# Fitting a nanobody to the helical face of a MafI family immunity protein

The surface this nanobody covers is mostly helical: a hydrophobic patch of leucine, methionine, phenylalanine and valine, with acidic side chains and a histidine around it. It belongs to a MafI family immunity protein from Candidatus Saccharibacteria.

Target sequence: MSLTKAIQDYIDKSPYLTNIDVELATMFNDVGEWAVALEHICTILAANGCVLSSQEMAELESLIDKTKKIEYEDFDDAFLNAVKEVSNIHSSRTSV

Starting nanobody: EVQLVESGGGLVQPGGSLRLSCAASDYIESFSIIGWYRQAPGKGREFVAAILRKGSIKYADSVKGRFTISRDNSKNTVYLQMNSLRAEDTAVYYCAAVRRSPTPSLYWGQGTQVTVSS

Residues are numbered sequentially along each chain, without an antibody numbering scheme. Nothing here is measured: the structures are predictions, and each swap's effect is inferred from how a model scores the interface.

One target helix presents I20, E23, L24, M27, F28, D30 and V31. A loop carries E33, and the next helix adds V36, E39 and H40. The binder's I33, F47, L52 and K58 gather around V31, Y37 hydrogen-bonds to D30, and CDR3 covers most of the rest with V98, R100, P104 and L106. Each step is compared with the baseline, the best design up to that point.

## Step 1: I33S + K58S + S105G

These swaps are predicted to be very damaging. In the baseline, the binder's I33 rests on target F28 and V31, K58 also meets V31, and S105 only grazes L24. The variant cannot be placed reliably. Two serines plausibly leave V31 poorly covered, though no single swap can be blamed.

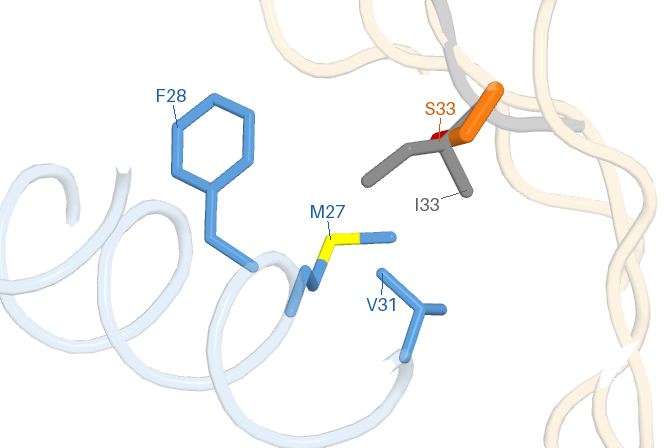
I33S, overlaid on the earlier pose, near target M27, F28 and V31, with the old side chain gray, the new one orange and the target's residues blue. The close-ups each come from a single predicted structure, whose polar contacts are dashed; the description keeps to bonds found in a majority of the models.

## Step 2: I33L

I33L alone is expected to hurt. Leucine matches isoleucine in size and hydrophobicity but branches one carbon farther out. With it, the binder's position becomes uncertain, which suggests that the CDR1 contact with target F28 and V31 depends on shape as well as greasiness.

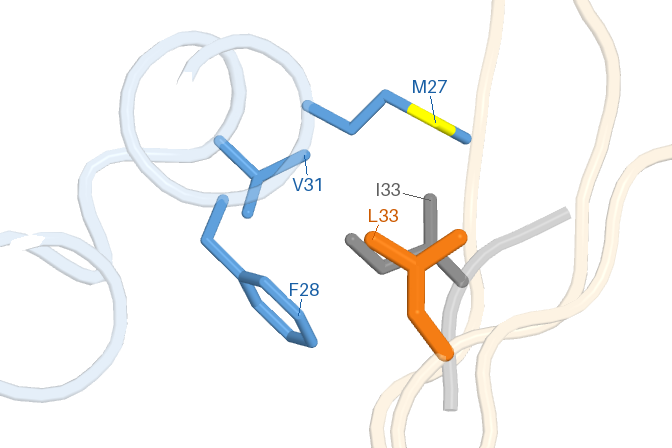
I33L beside target M27, F28 and V31.

## Step 3: K58V + P104Q + L106F

This trio is far inferior by the score. It shortens the binder's side chain at target V31, replaces the proline against L24 and H40, and puts an aromatic ring where leucine spans I20, E23, L24 and M27. No dependable pose emerges to show which change matters.

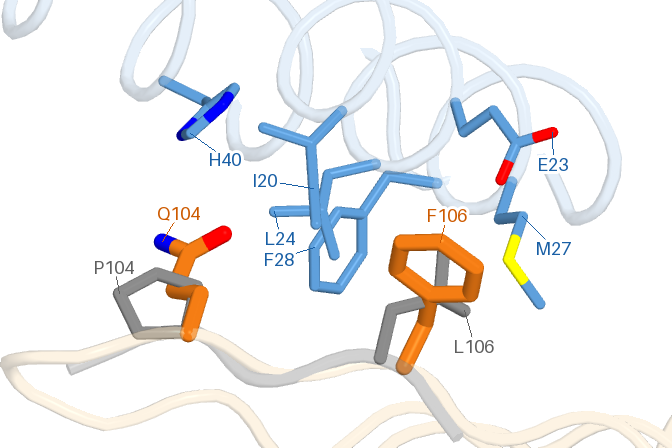
L106F and P104Q with target I20, E23, L24, M27, F28 and H40.

## Step 4: L52Y + P104G + L106A

The result is computed to be strongly unfavorable, with no settled binding mode. Tyrosine adds bulk where the binder's L52 meets target V31 and E33, while glycine and alanine trim both CDR3 residues lying over L24. Crowding, lost contact or a looser loop could each contribute.

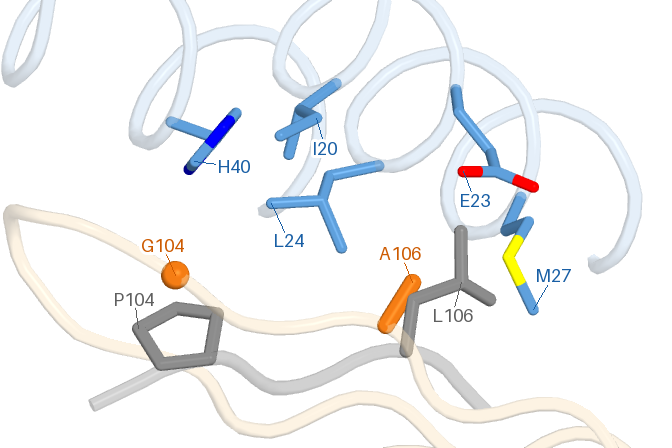
L106A and P104G near target I20, E23, L24, M27 and H40.

## Step 5: P104D

P104D is predicted to be helpful, and it becomes the baseline. Proline touches target L24 and H40. Aspartate keeps both, reaches F28 and hydrogen-bonds to H40, while the binder's A96 and W108 gain contact with M27. A carboxylate can accept a hydrogen bond from histidine, as proline's ring cannot, and that probably helps seat CDR3.

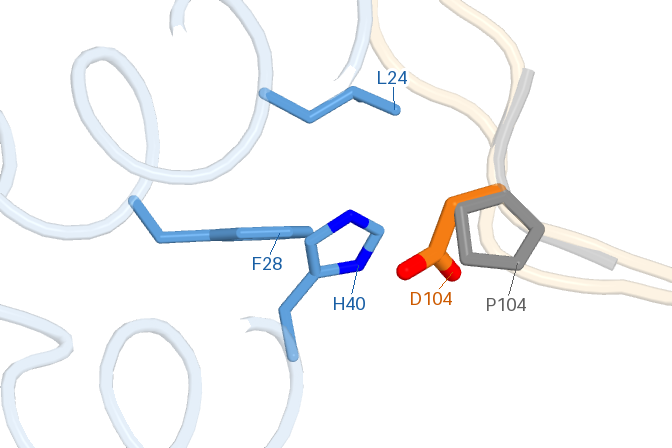
P104D with target L24, F28 and H40.

## Step 6: I33V + A96P + L106F

Together these are expected to hurt badly. All three binder positions touch target M27 in the baseline. Valine removes a carbon, proline constrains the backbone at the base of CDR3, and phenylalanine demands more room. The model finds no convincing placement, so their effects stay entangled.

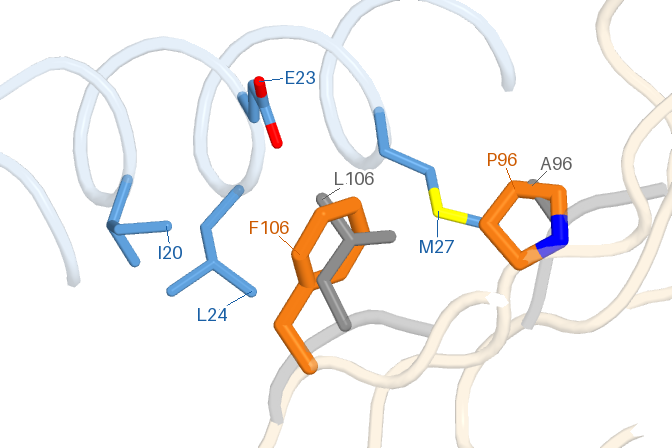
L106F and A96P beside target I20, E23, L24 and M27.

## Step 7: L52K + V98F + R100V

The combination is predicted to be very harmful, and its pose is unresolved. The binder's V98 sits centrally on target L24, M27 and F28, where a ring may not fit. Valine lacks the reach of R100 across F28 and V36, and lysine at 52 brings charge next to hydrophobic V31, albeit near E33.

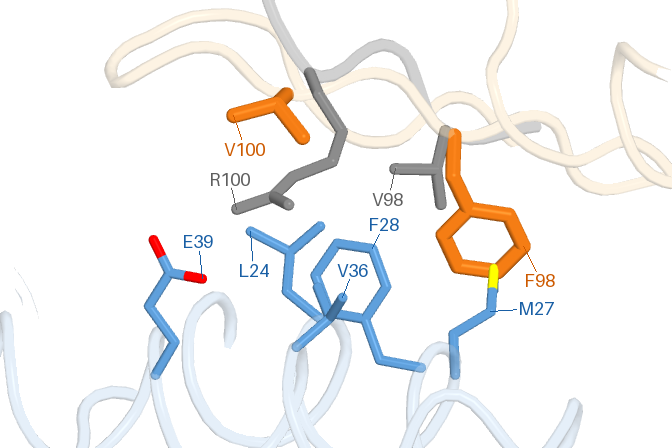
V98F and R100V, overlaid on the earlier pose, with target L24, M27, F28, V36 and E39.

## Step 8: L106S

L106S is predicted to be tolerated, with no clear gain, so the baseline keeps leucine. Serine gives up target I20 and L24, retains M27 and hydrogen-bonds to E23. The binder's W108 also meets E23, while A96 loses M27 and V98 loses L24. The new contacts seem roughly to repay the lost hydrophobic ones.

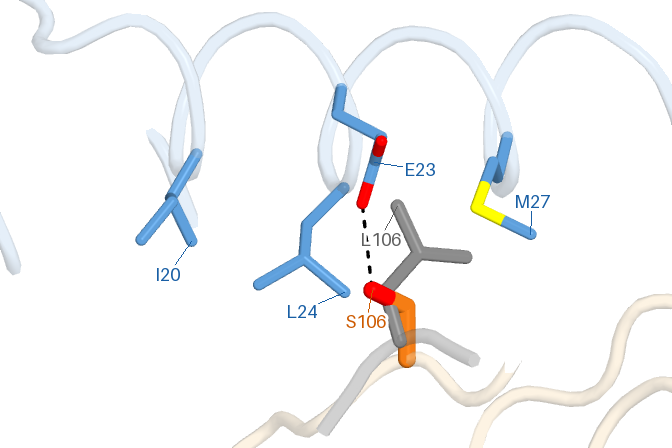
L106S with target I20, E23, L24 and M27.

## Step 9: A50D + R100K + S105R

This set is computed to be highly unfavorable. The binder's A50 lies just within reach of target V31, an awkward neighbor for a carboxylate. Lysine alters the side chain covering F28 and V36, and arginine adds bulk near L24. Without a trustworthy pose, these remain possible causes only.

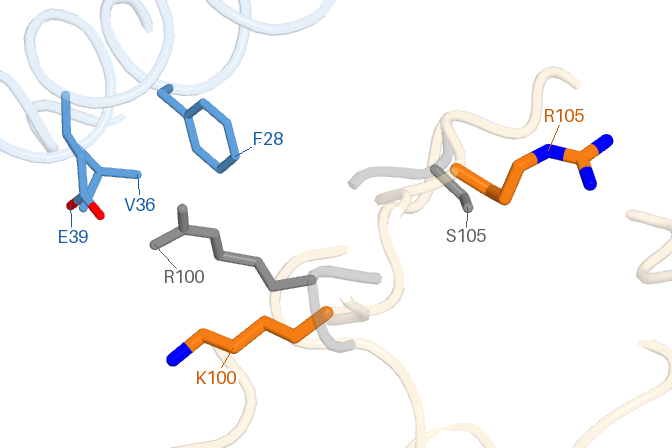
R100K and S105R, overlaid on the earlier pose, with target F28, V36 and E39.

## Step 10: R53G + K54D + L106A

This variant is superior by the score, and all three swaps carry forward. Alanine at binder position 106 keeps target L24 and M27 but releases I20 and E23. W108 picks up E23, and A96 draws back from M27.

Neither 53 nor 54, in CDR2, touches the target consistently before or after. The contacts do not explain the gain, and loop shape or the drop in positive charge could be involved.

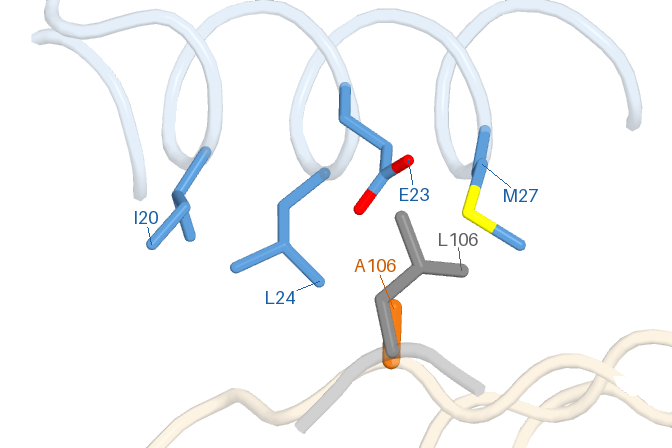
L106A near target I20, E23, L24 and M27.

## Step 11: A96L

On its own, A96L is predicted to be severely damaging. The binder's alanine only brushes target M27, so a larger hydrophobic residue might seem a natural fit. Yet the complex loses its defined pose. There is probably too little room at the base of CDR3.

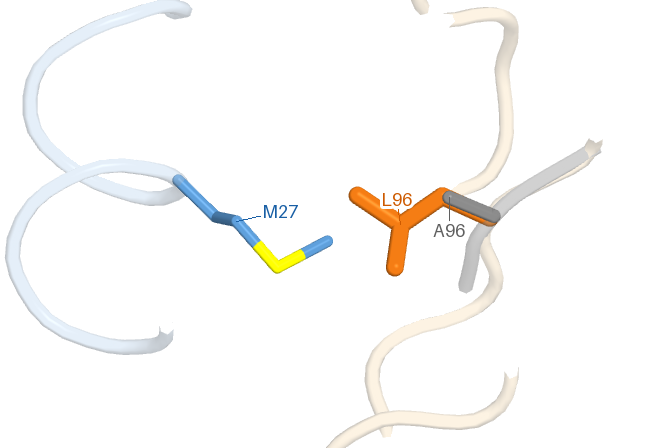
A96L, overlaid on the earlier pose, beside target M27.

## Step 12: L52I

L52I is predicted to be harmless but no improvement, and the baseline stands. Isoleucine meets target V31 and E33 just as leucine does. This CDR2 position appears less particular about branching than binder position 33.

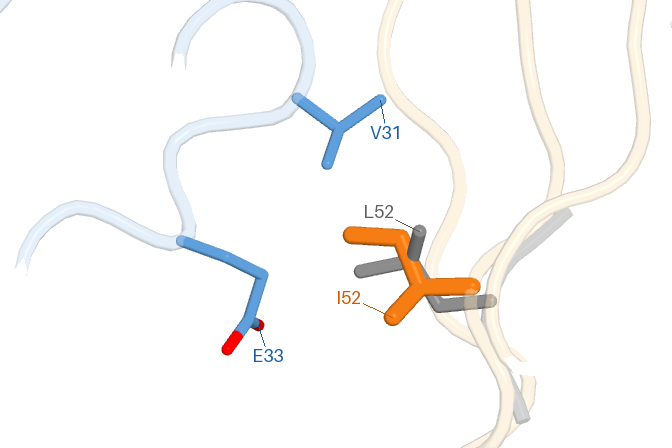
L52I with target V31 and E33.

## Step 13: L52Y + A96I + R100M

These swaps are expected to hurt greatly, and no reliable complex results. Methionine cannot replace the salt bridge from the binder's R100 to target E39, and tyrosine enlarges the residue beside V31. Isoleucine at 96 may be trouble enough, given what leucine does there alone.

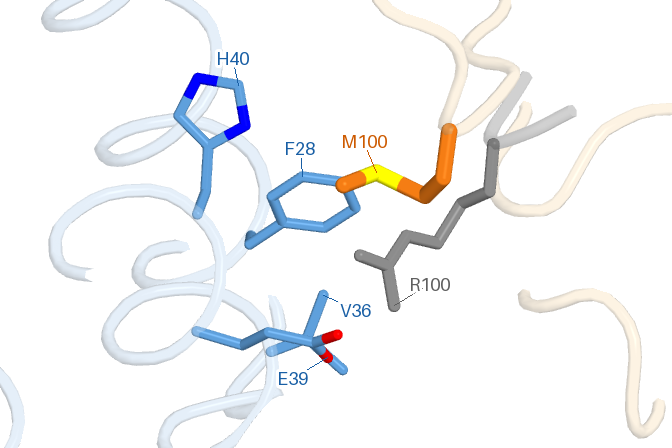
R100M near target F28, V36, E39 and H40.

## Step 14: I33Y + L52G + S105R

The variant is inferior by the score. Tyrosine at binder position 33 keeps target V31 and hydrogen-bonds to E33, but leaves F28. Glycine at 52 gives up V31 and E33, and arginine at 105 only skims L24, as serine does. D104 also loses F28, and A106 loses L24. One added hydrogen bond apparently cannot offset a less covered hydrophobic patch.

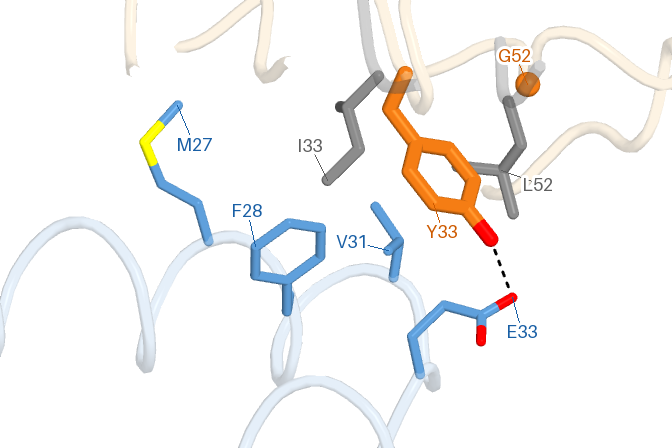
I33Y and L52G with target M27, F28, V31 and E33.

## Step 15: L52F + V98A + D104F

This trio is computed to be very unfavorable. Alanine at binder position 98 keeps only target F28, abandoning L24 and M27. Phenylalanine at 104 spreads over F28, V36, E39 and H40, but loses L24 and the hydrogen bond to H40. F52 keeps leucine's partners.

The binder gains contacts from S32 to F28 and I33 to M27, plus an R100 salt bridge to target D76. These seem poor compensation for the losses under CDR3.

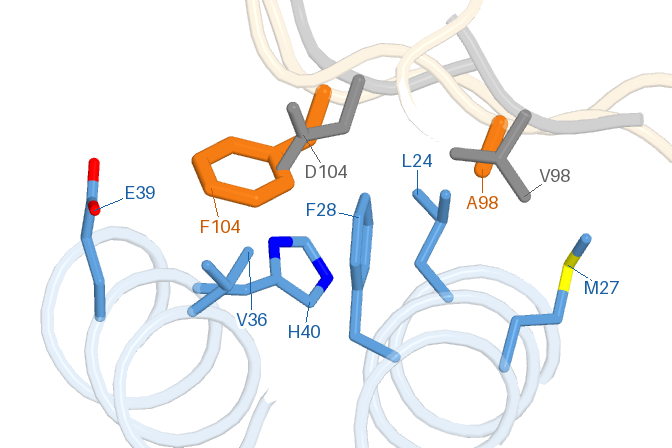
D104F and V98A with target L24, M27, F28, V36, E39 and H40.

## Step 16: G53K + I57L + A106S

The three swaps are predicted to be advantageous and form the new baseline. Serine at binder position 106 keeps target M27 and trades L24 for a hydrogen bond to E23, while positions 53 and 57 remain without lasting target contact. A hydroxyl suits that glutamate, but the CDR2 swaps may share the credit. With 53 positive again, simply shedding charge looks an incomplete explanation for step 10.

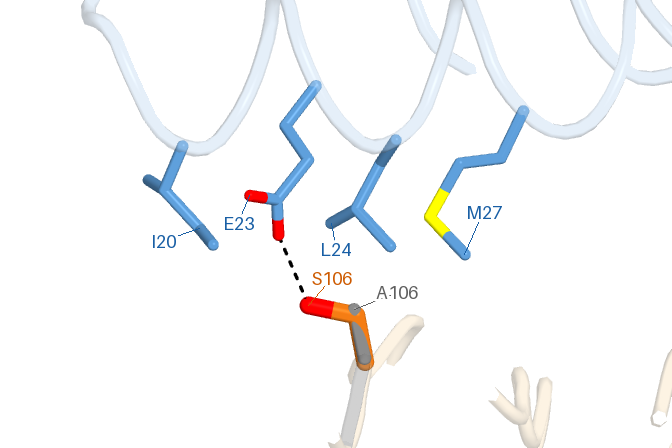
A106S beside target I20, E23, L24 and M27.

## Step 17: I33P + L52F + K58R

The outcome is predicted to be strongly harmful. Arginine at binder position 58 keeps its contact with target V31, adds a hydrogen bond to that backbone and forms a salt bridge with E33. F52 still meets V31 and E33. Proline at 33, however, loses F28 and may distort CDR1, a plausible cost despite the polar gains.

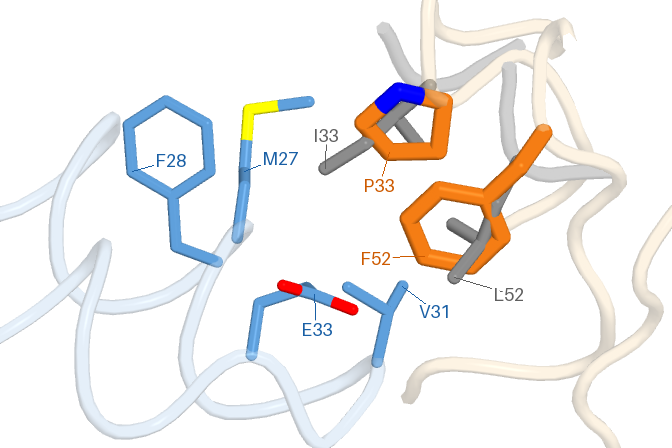
L52F and I33P with target M27, F28, V31 and E33.

## Step 18: K58R + R100F + S105G

These are expected to hurt. The binder's R58 makes the same new bonds, and G105 only brushes target I20 and L24. F100 covers F28, V36 and H40 but forfeits the E39 salt bridge, while D104 loses F28 and H40, hydrogen bond included. The ring may be displacing the aspartate. Added contacts from the binder's S32, I33 and V98 to the hydrophobic patch do not rescue the design.

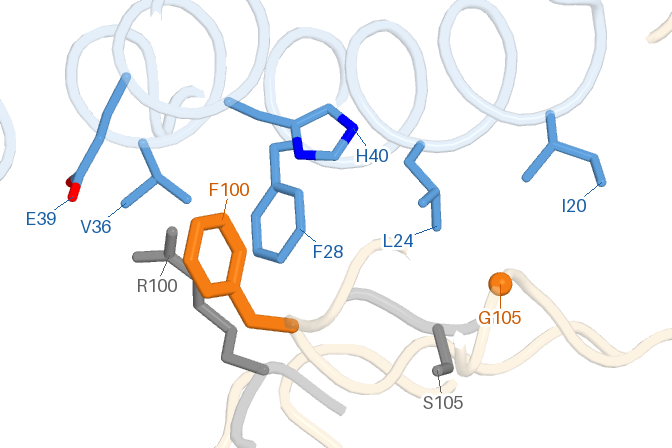
R100F and S105G with target I20, L24, F28, V36, E39 and H40.

## Step 19: S106L

Restoring leucine is computed to be unfavorable, so serine stays. Leucine regains target I20 and L24, and the binder's I33 and V98 pick up M27 and L24 respectively. But the hydrogen bond to E23 goes, as does W108's contact with it. Engaging E23 seems worth more here than extra hydrophobic contact. The two residues tie in step 8, so the preference evidently depends on the rest of the binder.

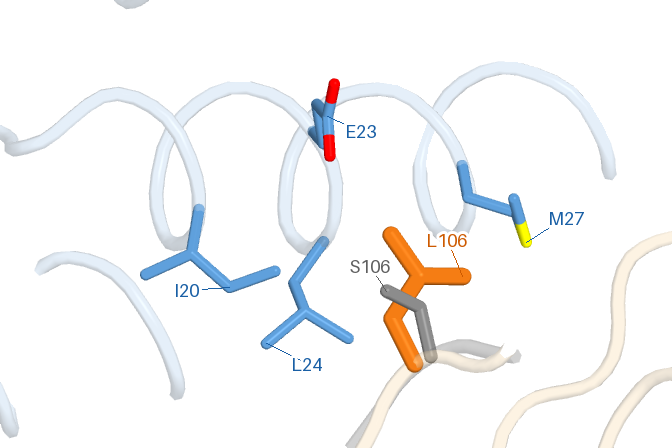
S106L with target I20, E23, L24 and M27.

## What this target wants

The best design is that of step 16, carrying R53K + K54D + I57L + P104D + L106S. It is far superior to the start by the score, and its interface is modelled with confidence.

Final nanobody: EVQLVESGGGLVQPGGSLRLSCAASDYIESFSIIGWYRQAPGKGREFVAAILKDGSLKYADSVKGRFTISRDNSKNTVYLQMNSLRAEDTAVYYCAAVRRSPTDSSYWGQGTQVTVSS

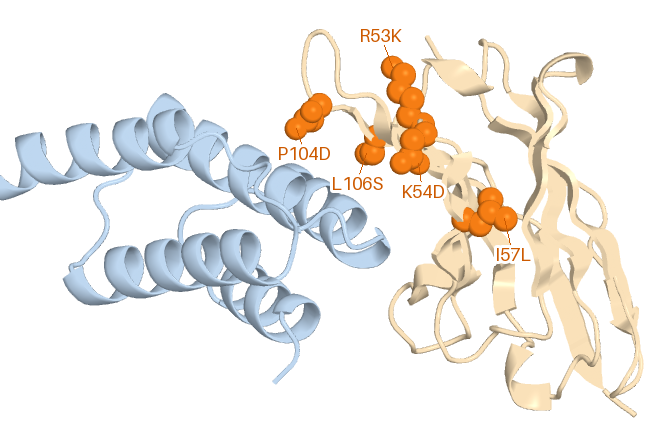
The final complex, with the target pale blue, the binder pale orange and side chains that differ from the start as orange spheres.

The predictions favor closely fitted aliphatic side chains over the target's M27, F28 and V31: isoleucine at binder position 33, valine at 98, and leucine or isoleucine at 52. F47 and K58 complete the cover on V31.

Around that center, they favor polar partners. The binder's D104 hydrogen-bonds to target H40, the one gain traced to a single swap. R100 lies across F28 and V36 and pairs with E39, Y37 bonds to D30, and S106, W108 and R45 converge on E23. What positions 53, 54 and 57 contribute remains unexplained.

The clearest things to avoid are leucine at binder positions 33 and 96 and, in the final context, at 106. Replacing V98 or R100, or putting a ring at 52, also fares poorly, though only ever in combination with other swaps. Throughout, extra contacts look like a poor trade when they cost coverage of target F28 or the bonds to H40 and E23.